# Fitting a helical minibinder to NusB

How does a small helical protein cover a surface that is oily in one place and charged right beside it? That is the problem posed by this site on NusB, a transcription antitermination protein from Pseudomonadota. Tyrosines and leucines sit among acids, arginines and glycine-rich loops, and any polar group that a binder shields from water needs a new partner.

The NusB sequence: MTETPHRRPRRGRSASRELALQALYQWQLGGQRGQDVLLEFLAERMTPAADTEFFKELVMQVTERSAELDAVLGEFSDRPTAQLDPVEHGVLLIGLYELAHRVEIPWRVVINEAVDLCRRYGGSDSHRFVNALLDRAARRYRALETGAAG

The starting minibinder, 73 residues long: DEEEEIEEIMERILKLIKFLNKIEKELREDGGDEGEELIAIIQSIIRDLAYIAFKLLFLIRRRRREREEEEEE

The predicted pose of the binder on its target:
Amino acid sequence: MTETPHRRPRRGRSASRELALQALYQWQLGGQRGQDVLLEFLAERMTPAADTEFFKELVMQVTERSAELDAVLGEFSDRPTAQLDPVEHGVLLIGLYELAHRVEIPWRVVINEAVDLCRRYGGSDSHRFVNALLDRAARRYRALETGAAG
Amino acid sequence: DEEEEIEEIMERILKLIKFLNKIEKELREDGGDEGEELIAIIQSIIRDLAYIAFKLLFLIRRRRREREEEEEE
């Protein structure tokens, strides 16, 4: 009897993204600074499976750039980013950050990781919403990789 | 059913977090030295509630996936 892939513990950068989503969820709900949330997670909530440096990068960069990233989300979303579900919002912030600033990570990997997080934590249609939005963003940030340049 | 009960609990947790954030803000504006200790306690409670809420999200989604997989056979 074989286990399905989505039941296995996440590892490496996938685990880092999951932990960062959790940190960003807390950040959105609790009003703390991103730095304070990061320090708590480093002290008390890290898992051995996660890539610590990637996790630190995601939390700090997303929270420091949140206004910039939200402005970009506003270009692709018809509804205000403040009204997004906190899981969807956190996943989109991580995805946009990676598309814009971690160009060595393939755009399909960024989107697949975001969809997996939505399937784990989001509402019934969150993965479709996140996939559509990040696909549009990837065509802008990654034109050569997505084939938009030919 | 059990899924609806968990979702109701989630809704109540989120409302409590919002209420605690409001109290924290008011204490920062006029709570003095005594308010600082209470703010730290409120922040600790908010952090634990957010942690629990995130773990409940995972549980709710896992149960939905298992139910949907059984129905698809």

All structures here are computer models, and every effect on binding is predicted from them, not measured. Each step mutates the best design so far, called the working design. At the start, the binder's first helix rests on NusB's Leu29, while its second helix supplies most of the contacts.

## The second helix and NusB's tyrosines

Is F58Y an upgrade over the starting design? No, it is predicted to be a sideways move. The binder's Phe58 lies against NusB's Arg120 and Tyr121, and tyrosine does the same, with no new partner for its hydroxyl. Phe58 stays.

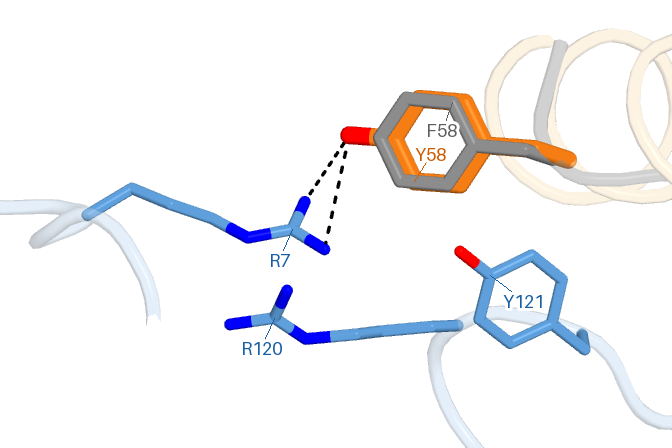
F58Y beside NusB's Arg120 and Tyr121, with the old side chain in gray, the new one in orange and target residues in blue. These views use one predicted model apiece and draw its polar contacts as dashes; the text goes by what most predictions agree on, which may be fewer bonds.

Are L57R and R61S together favourable or unfavourable for binding? Favourable, in the model. The binder's Leu57 touches only NusB's Tyr25. Arg57 keeps that contact, reaches the target's Val87 and Tyr121, forms a salt bridge with Asp85 and hydrogen-bonds to the Tyr121 backbone. Arginine suits such mixed surroundings, having a greasy stem and a charged tip.

The smaller Ser61 gives up Arg61's packing on NusB's Tyr121 and Gly122 but keeps the hydrogen bond to the Gly122 backbone, and the binder's Arg64 now meets the target's Ser124. This step cannot divide the credit, and both mutations enter the working design.

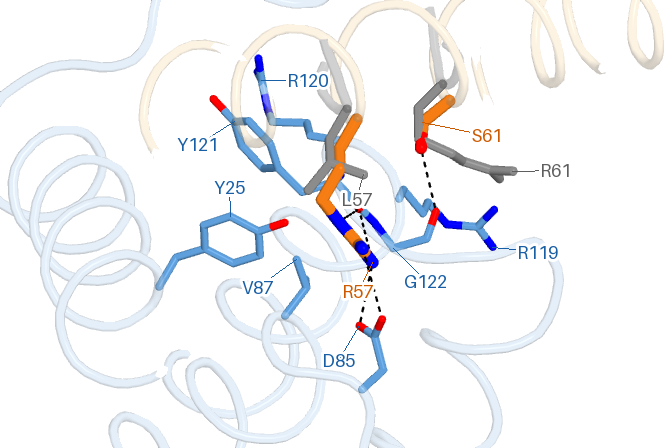
L57R and R61S among NusB's Tyr25, Asp85, Val87 and residues Arg119 to Gly122.

Is the R57I variant a stronger or weaker binder than the working design? Weaker, by prediction. Isoleucine still touches NusB's Tyr25, Val87 and Tyr121, but the salt bridge and backbone hydrogen bond disappear, as does the binder's Arg64 contact. Arginine's polar tip therefore seems to matter, and it stays.

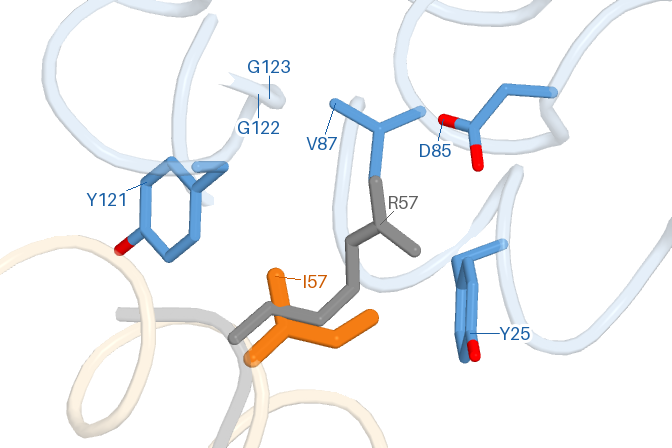
R57I with NusB's Tyr25, Asp85, Val87 and Tyr121.

## Charges and rings along the second helix

What do R47K and R65E do to affinity? They leave predicted affinity about unchanged. Lys47 keeps the salt bridge to NusB's Glu40 and adds one to Glu44, but loses contact with Gln26. Glu65 trades a hydrogen bond to the target's Arg119 backbone for a salt bridge with Arg7, which the binder's Arg62 now touches too. These exchanges may cancel out, and neither mutation is kept.

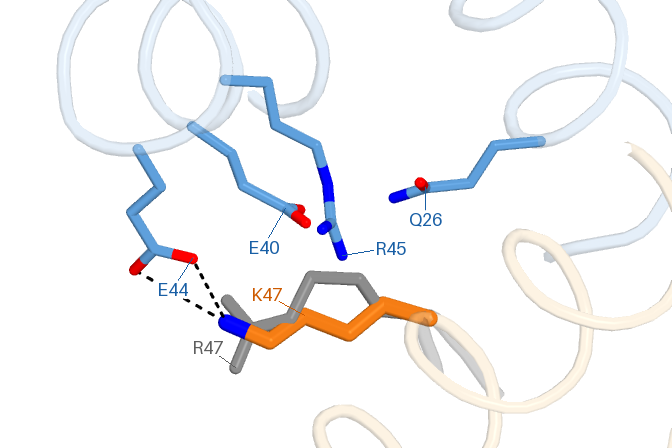
R47K near NusB's Gln26, Glu40, Glu44 and Arg45.

Is R57Y with F58Y likely to hurt the interaction? Yes, the predicted loss is large. Tyr57 lies on NusB's Tyr25 and Tyr121 but lacks arginine's links to Asp85, Val87 and the Tyr121 backbone. Tyr58 packs as phenylalanine does and was neutral alone, so suspicion falls on position 57. The pair is dropped.

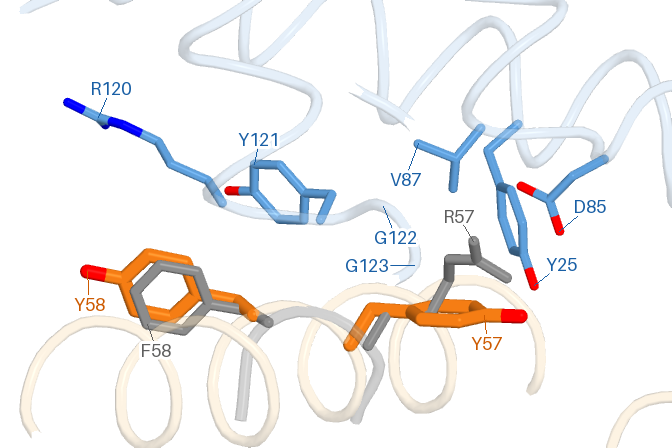
R57Y and F58Y with NusB's Tyr25, Asp85, Val87, Arg120 and Tyr121.

What is the binding outcome of F54I with F58E? No meaningful shift is computed. Ile54 holds on to NusB's Gln22, Tyr25 and Tyr121 but no longer reaches Leu21. Glu58 keeps the target's Tyr121, loses Arg120 and sits near the like-charged Glu18, while the binder's Tyr51 leaves the target's Gln22. The contacts do not explain why this costs so little. Both phenylalanines stay.

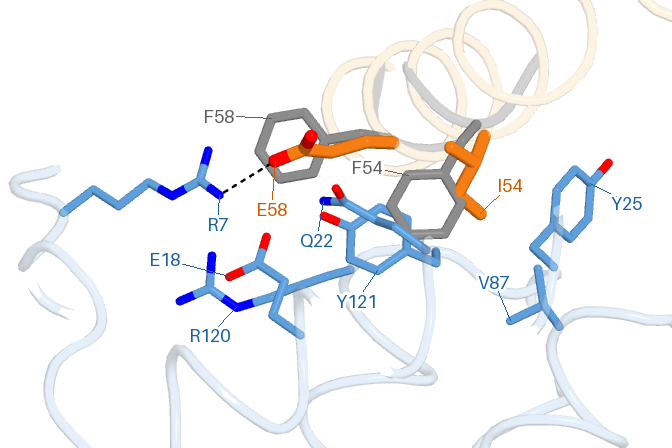
F54I and F58E with NusB's Glu18, Gln22, Tyr25, Arg120 and Tyr121.

## Around NusB's Gly30 loop and Glu40

Is E24R an upgrade over the working design? No, the model calls it a sideways move. On the binder's first helix, Glu24 has no lasting contact with NusB, whereas arginine hydrogen-bonds to the target's Gly30 backbone. That bond may be worth little more than the one to water it replaces, and the mutation is set aside.

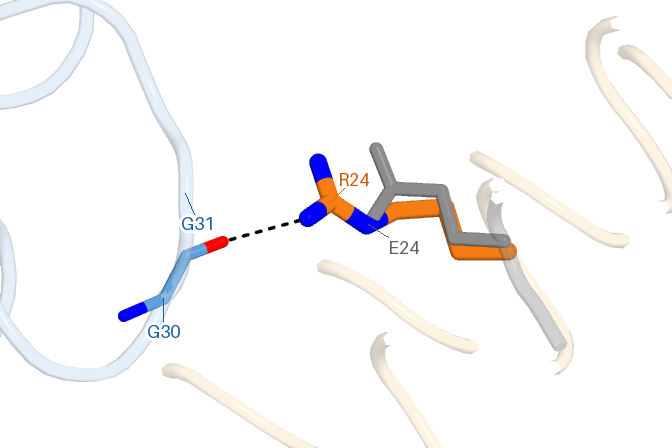
E24R beside NusB's Gly30 and Gly31.

Is R47G favourable or unfavourable? The prediction is favourable. On the second helix, Arg47 leans on NusB's Gln26 and pairs with Glu40, while glycine only grazes this patch. Meanwhile the binder's Gln43 gains a contact with the target's Gln32. The contacts alone hardly explain the gain, though a long side chain here may cost more in crowding or lost mobility than its salt bridge repays. Gly47 joins the working design.

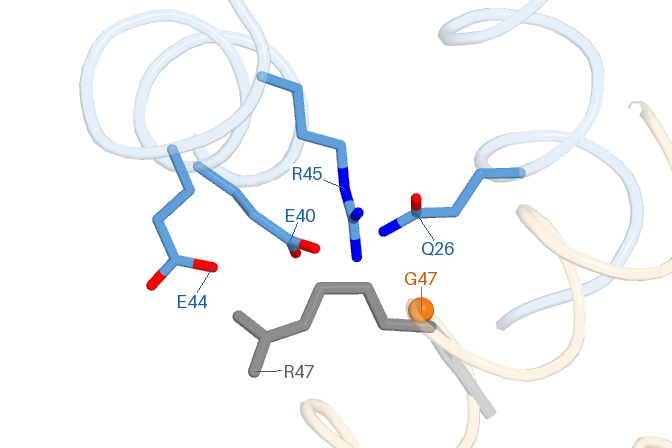
R47G with NusB's Gln26, Glu40, Glu44 and Arg45.

## The first helix and its neighbours

Does K18R make a stronger or weaker binder? Neither, as it is modelled about on par with the working design. Both side chains are positive, and neither settles against NusB from this first-helix position. Lys18 remains.

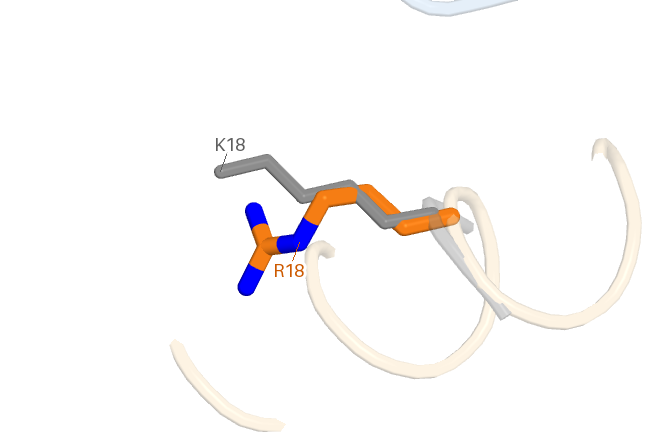
K18R, with no NusB residue close enough to be drawn.

What does L14N do to affinity? It lowers predicted affinity. Asparagine still touches NusB's Leu29, but an amide is a poorer match for that oily side chain than leucine. Elsewhere, the binder's Asn21 and Ser61 lose hydrogen bonds to the backbones of the target's Leu29 and Arg120, and Gln43 loses its contact, although the Gly47 backbone gains a bond to NusB's Arg45. The cost may thus be spread across the interface. Leu14 stays.

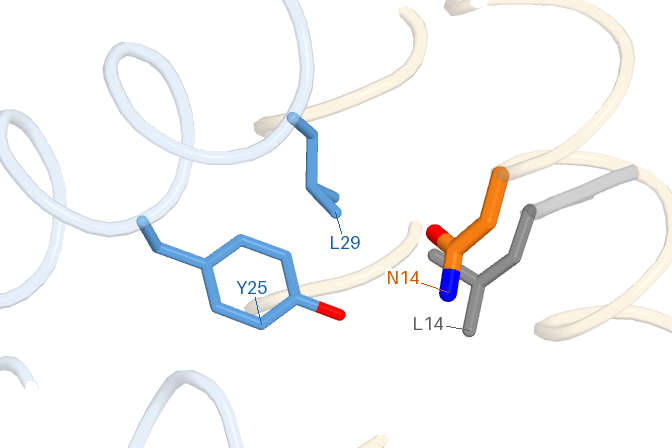
L14N beside NusB's Tyr25 and Leu29.

Is F19K with F58Y likely to hurt? No, the interaction is expected to stay the same. Binder position 19 makes no persistent target contact with either side chain, and Tyr58 repeats phenylalanine's packing on NusB's Arg120 and Tyr121. Neither is carried forward.

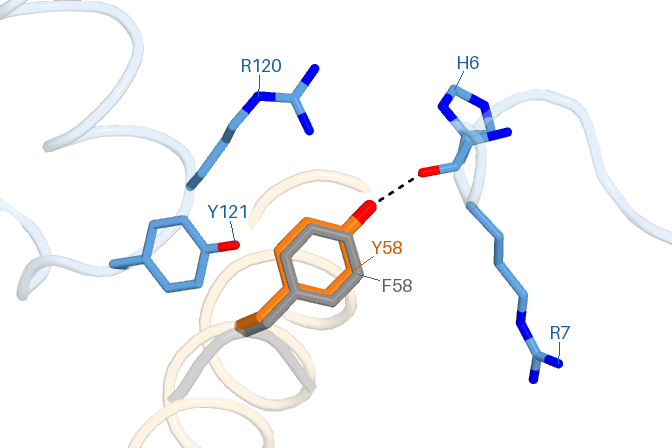
F58Y with NusB's His6, Arg7, Arg120 and Tyr121.

## Across the face, from Tyr121 to Leu29

What comes of F58Y alone in the current working design? Again, no meaningful shift is predicted. Either ring rests on the target's Arg120 and Tyr121, which appear indifferent to the hydroxyl, so Phe58 remains.

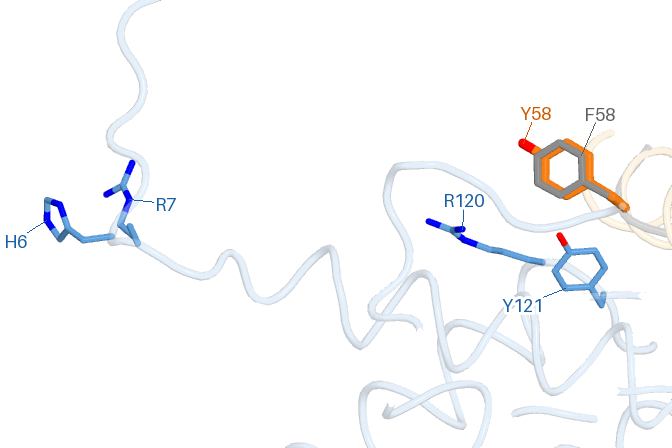
F58Y near NusB's Arg120 and Tyr121, with His6 and Arg7 also drawn.

Is L14F with G47E an upgrade? No, it is a predicted downgrade. Phe14 keeps NusB's Leu29 and adds Tyr25. Glu47, unlike glycine, presses on the target's Gln26 and Glu40 and hydrogen-bonds to Gln32, but it also puts two negative charges close together. Repulsion from Glu40 is a plausible cause, though the bulkier Phe14 could contribute. Both are discarded.

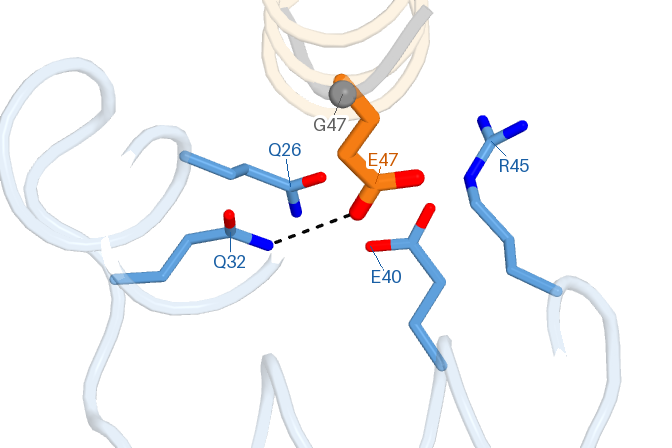
G47E among NusB's Gln26, Gln32, Glu40 and Arg45.

Is R57Y by itself favourable or unfavourable? Strongly unfavourable, the model says. Tyrosine touches NusB's Val87 and hydrogen-bonds to Asp85, but gives up the salt bridge and the contacts with Tyr25 and Tyr121. The binder's Ser61 also loses its bond to the target's Arg120 backbone. A rigid, neutral ring apparently cannot do arginine's several jobs, so Arg57 stays.

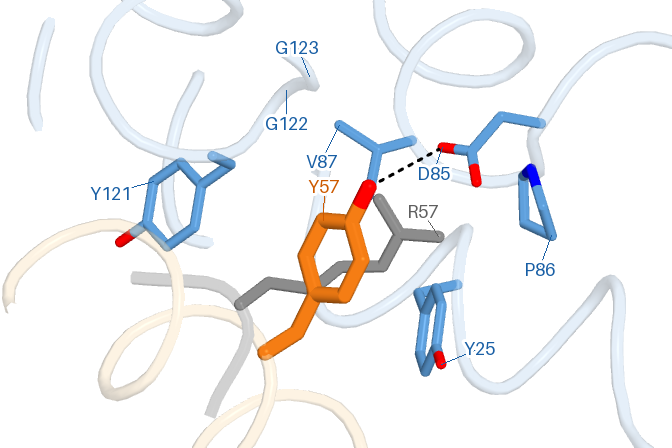
R57Y with NusB's Tyr25, Asp85, Val87 and Tyr121.

Do I17L and F54L give a stronger or weaker binder? A weaker one is predicted. Leu17 meets NusB's Leu29 just as isoleucine does, while Leu54 keeps phenylalanine's target partners except Leu21. The binder's Tyr51 leaves NusB's Arg45, and its Ile46 picks up NusB's Gly30. Ile54 also lost Leu21 in an earlier, neutral step, so that loss alone is no explanation, and neither mutation can be singled out. The pair is dropped.

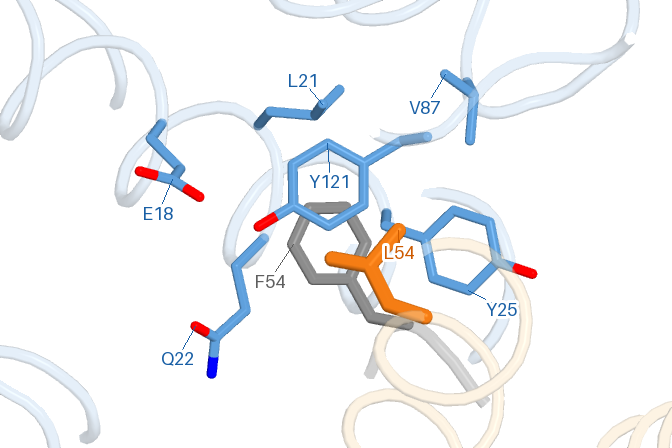
F54L with NusB's Leu21, Gln22, Tyr25 and Tyr121.

## Beside NusB's glycine loops

What does S61D do to affinity? It lowers it, in the model. In the working design, Ser61 hydrogen-bonds to the backbones of NusB's Arg120 and Gly122, whereas aspartate merely brushes Gly122. A likely reason is that a carboxylate cannot donate hydrogen bonds to backbone carbonyls, as serine and the original arginine can. Ser61 stays.

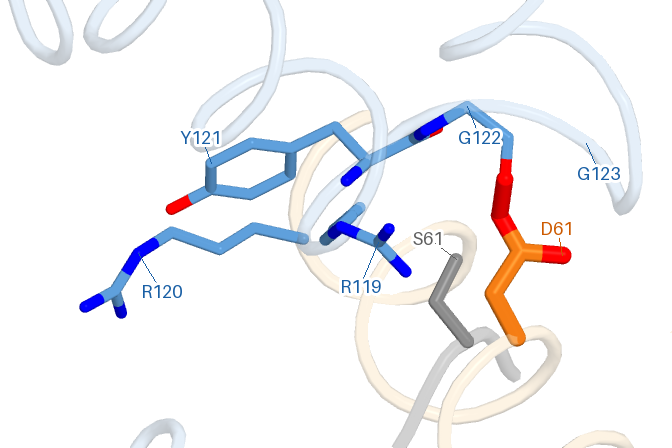
S61D against NusB's residues Arg119 to Gly123.

Is L14N with N21G likely to hurt the interaction? No, it is predicted to stay about the same. This time Asn14 hydrogen-bonds to NusB's Tyr25 as well as touching Leu29, while Gly21 gives up asparagine's bond to the Leu29 backbone and only skims Gly30.

The binder's Lys18, Glu24 and Ile46 gain contacts with the target's Leu29, Gln32 and Gln26 respectively, while its Gln43, Tyr51 and Ser61 each shed an interaction. Since L14N alone was unfavourable, glycine may let the helix resettle and compensate. Neither mutation is kept.

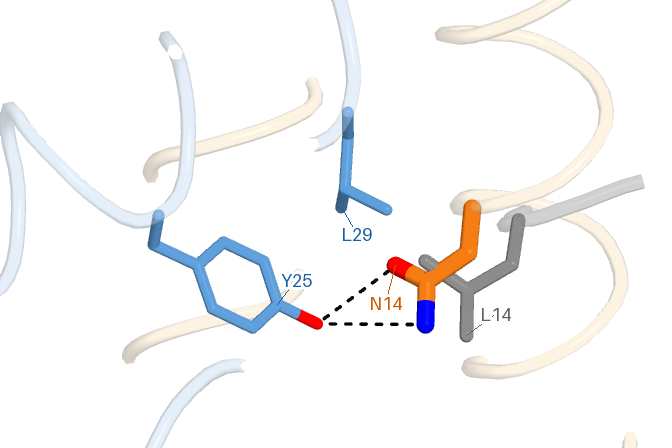
L14N with NusB's Tyr25 and Leu29.

## What NusB wants from a binder

The best design carries L57R, R61S and R47G. It is predicted to bind better than the starting design, and its interface is modelled with confidence.

Its sequence: DEEEEIEEIMERILKLIKFLNKIEKELREDGGDEGEELIAIIQSIIGDLAYIAFKLRFLISRRRREREEEEEE

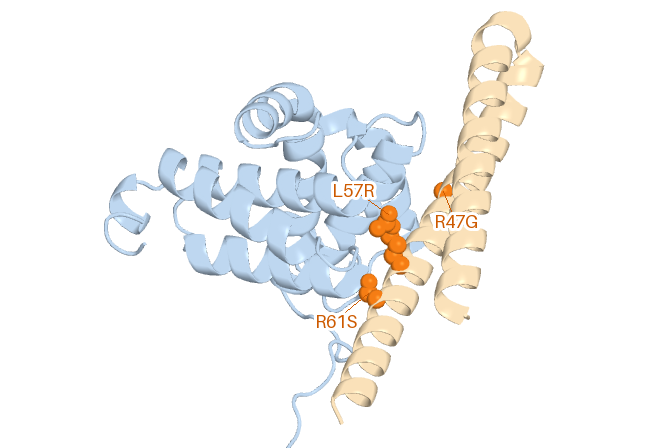
The final complex, with NusB in pale blue, the binder in pale orange and the mutated positions R47G, L57R and R61S as orange spheres.

The predictions most clearly favour arginine at binder position 57, where it can lie against NusB's Tyr25, Val87 and Tyr121 while pairing with Asp85. Isoleucine there fares worse, and tyrosine far worse. At position 61 they favour a hydrogen-bond donor such as serine, facing the target's Arg120 to Gly122 backbone, over aspartate. At position 47 they prefer glycine to arginine, and they caution against an acid so near NusB's Glu40, although that was tried only in a pair.

Around these positions, the models support keeping the binder's hydrophobic Leu14 and Ile17 on NusB's Leu29, and its Phe54 against the target's Tyr25 and Tyr121. That advice is softer, because most of the evidence comes from paired mutations, some of them neutral. Binder position 58 accepts either phenylalanine or tyrosine, and the mutations tried at 18, 19, 24 and 65 bring no predicted gain. Overall, the predictions favour matching both the oily and the polar parts of the patch around NusB's Asp85 and Tyr121 over simply adding contacts.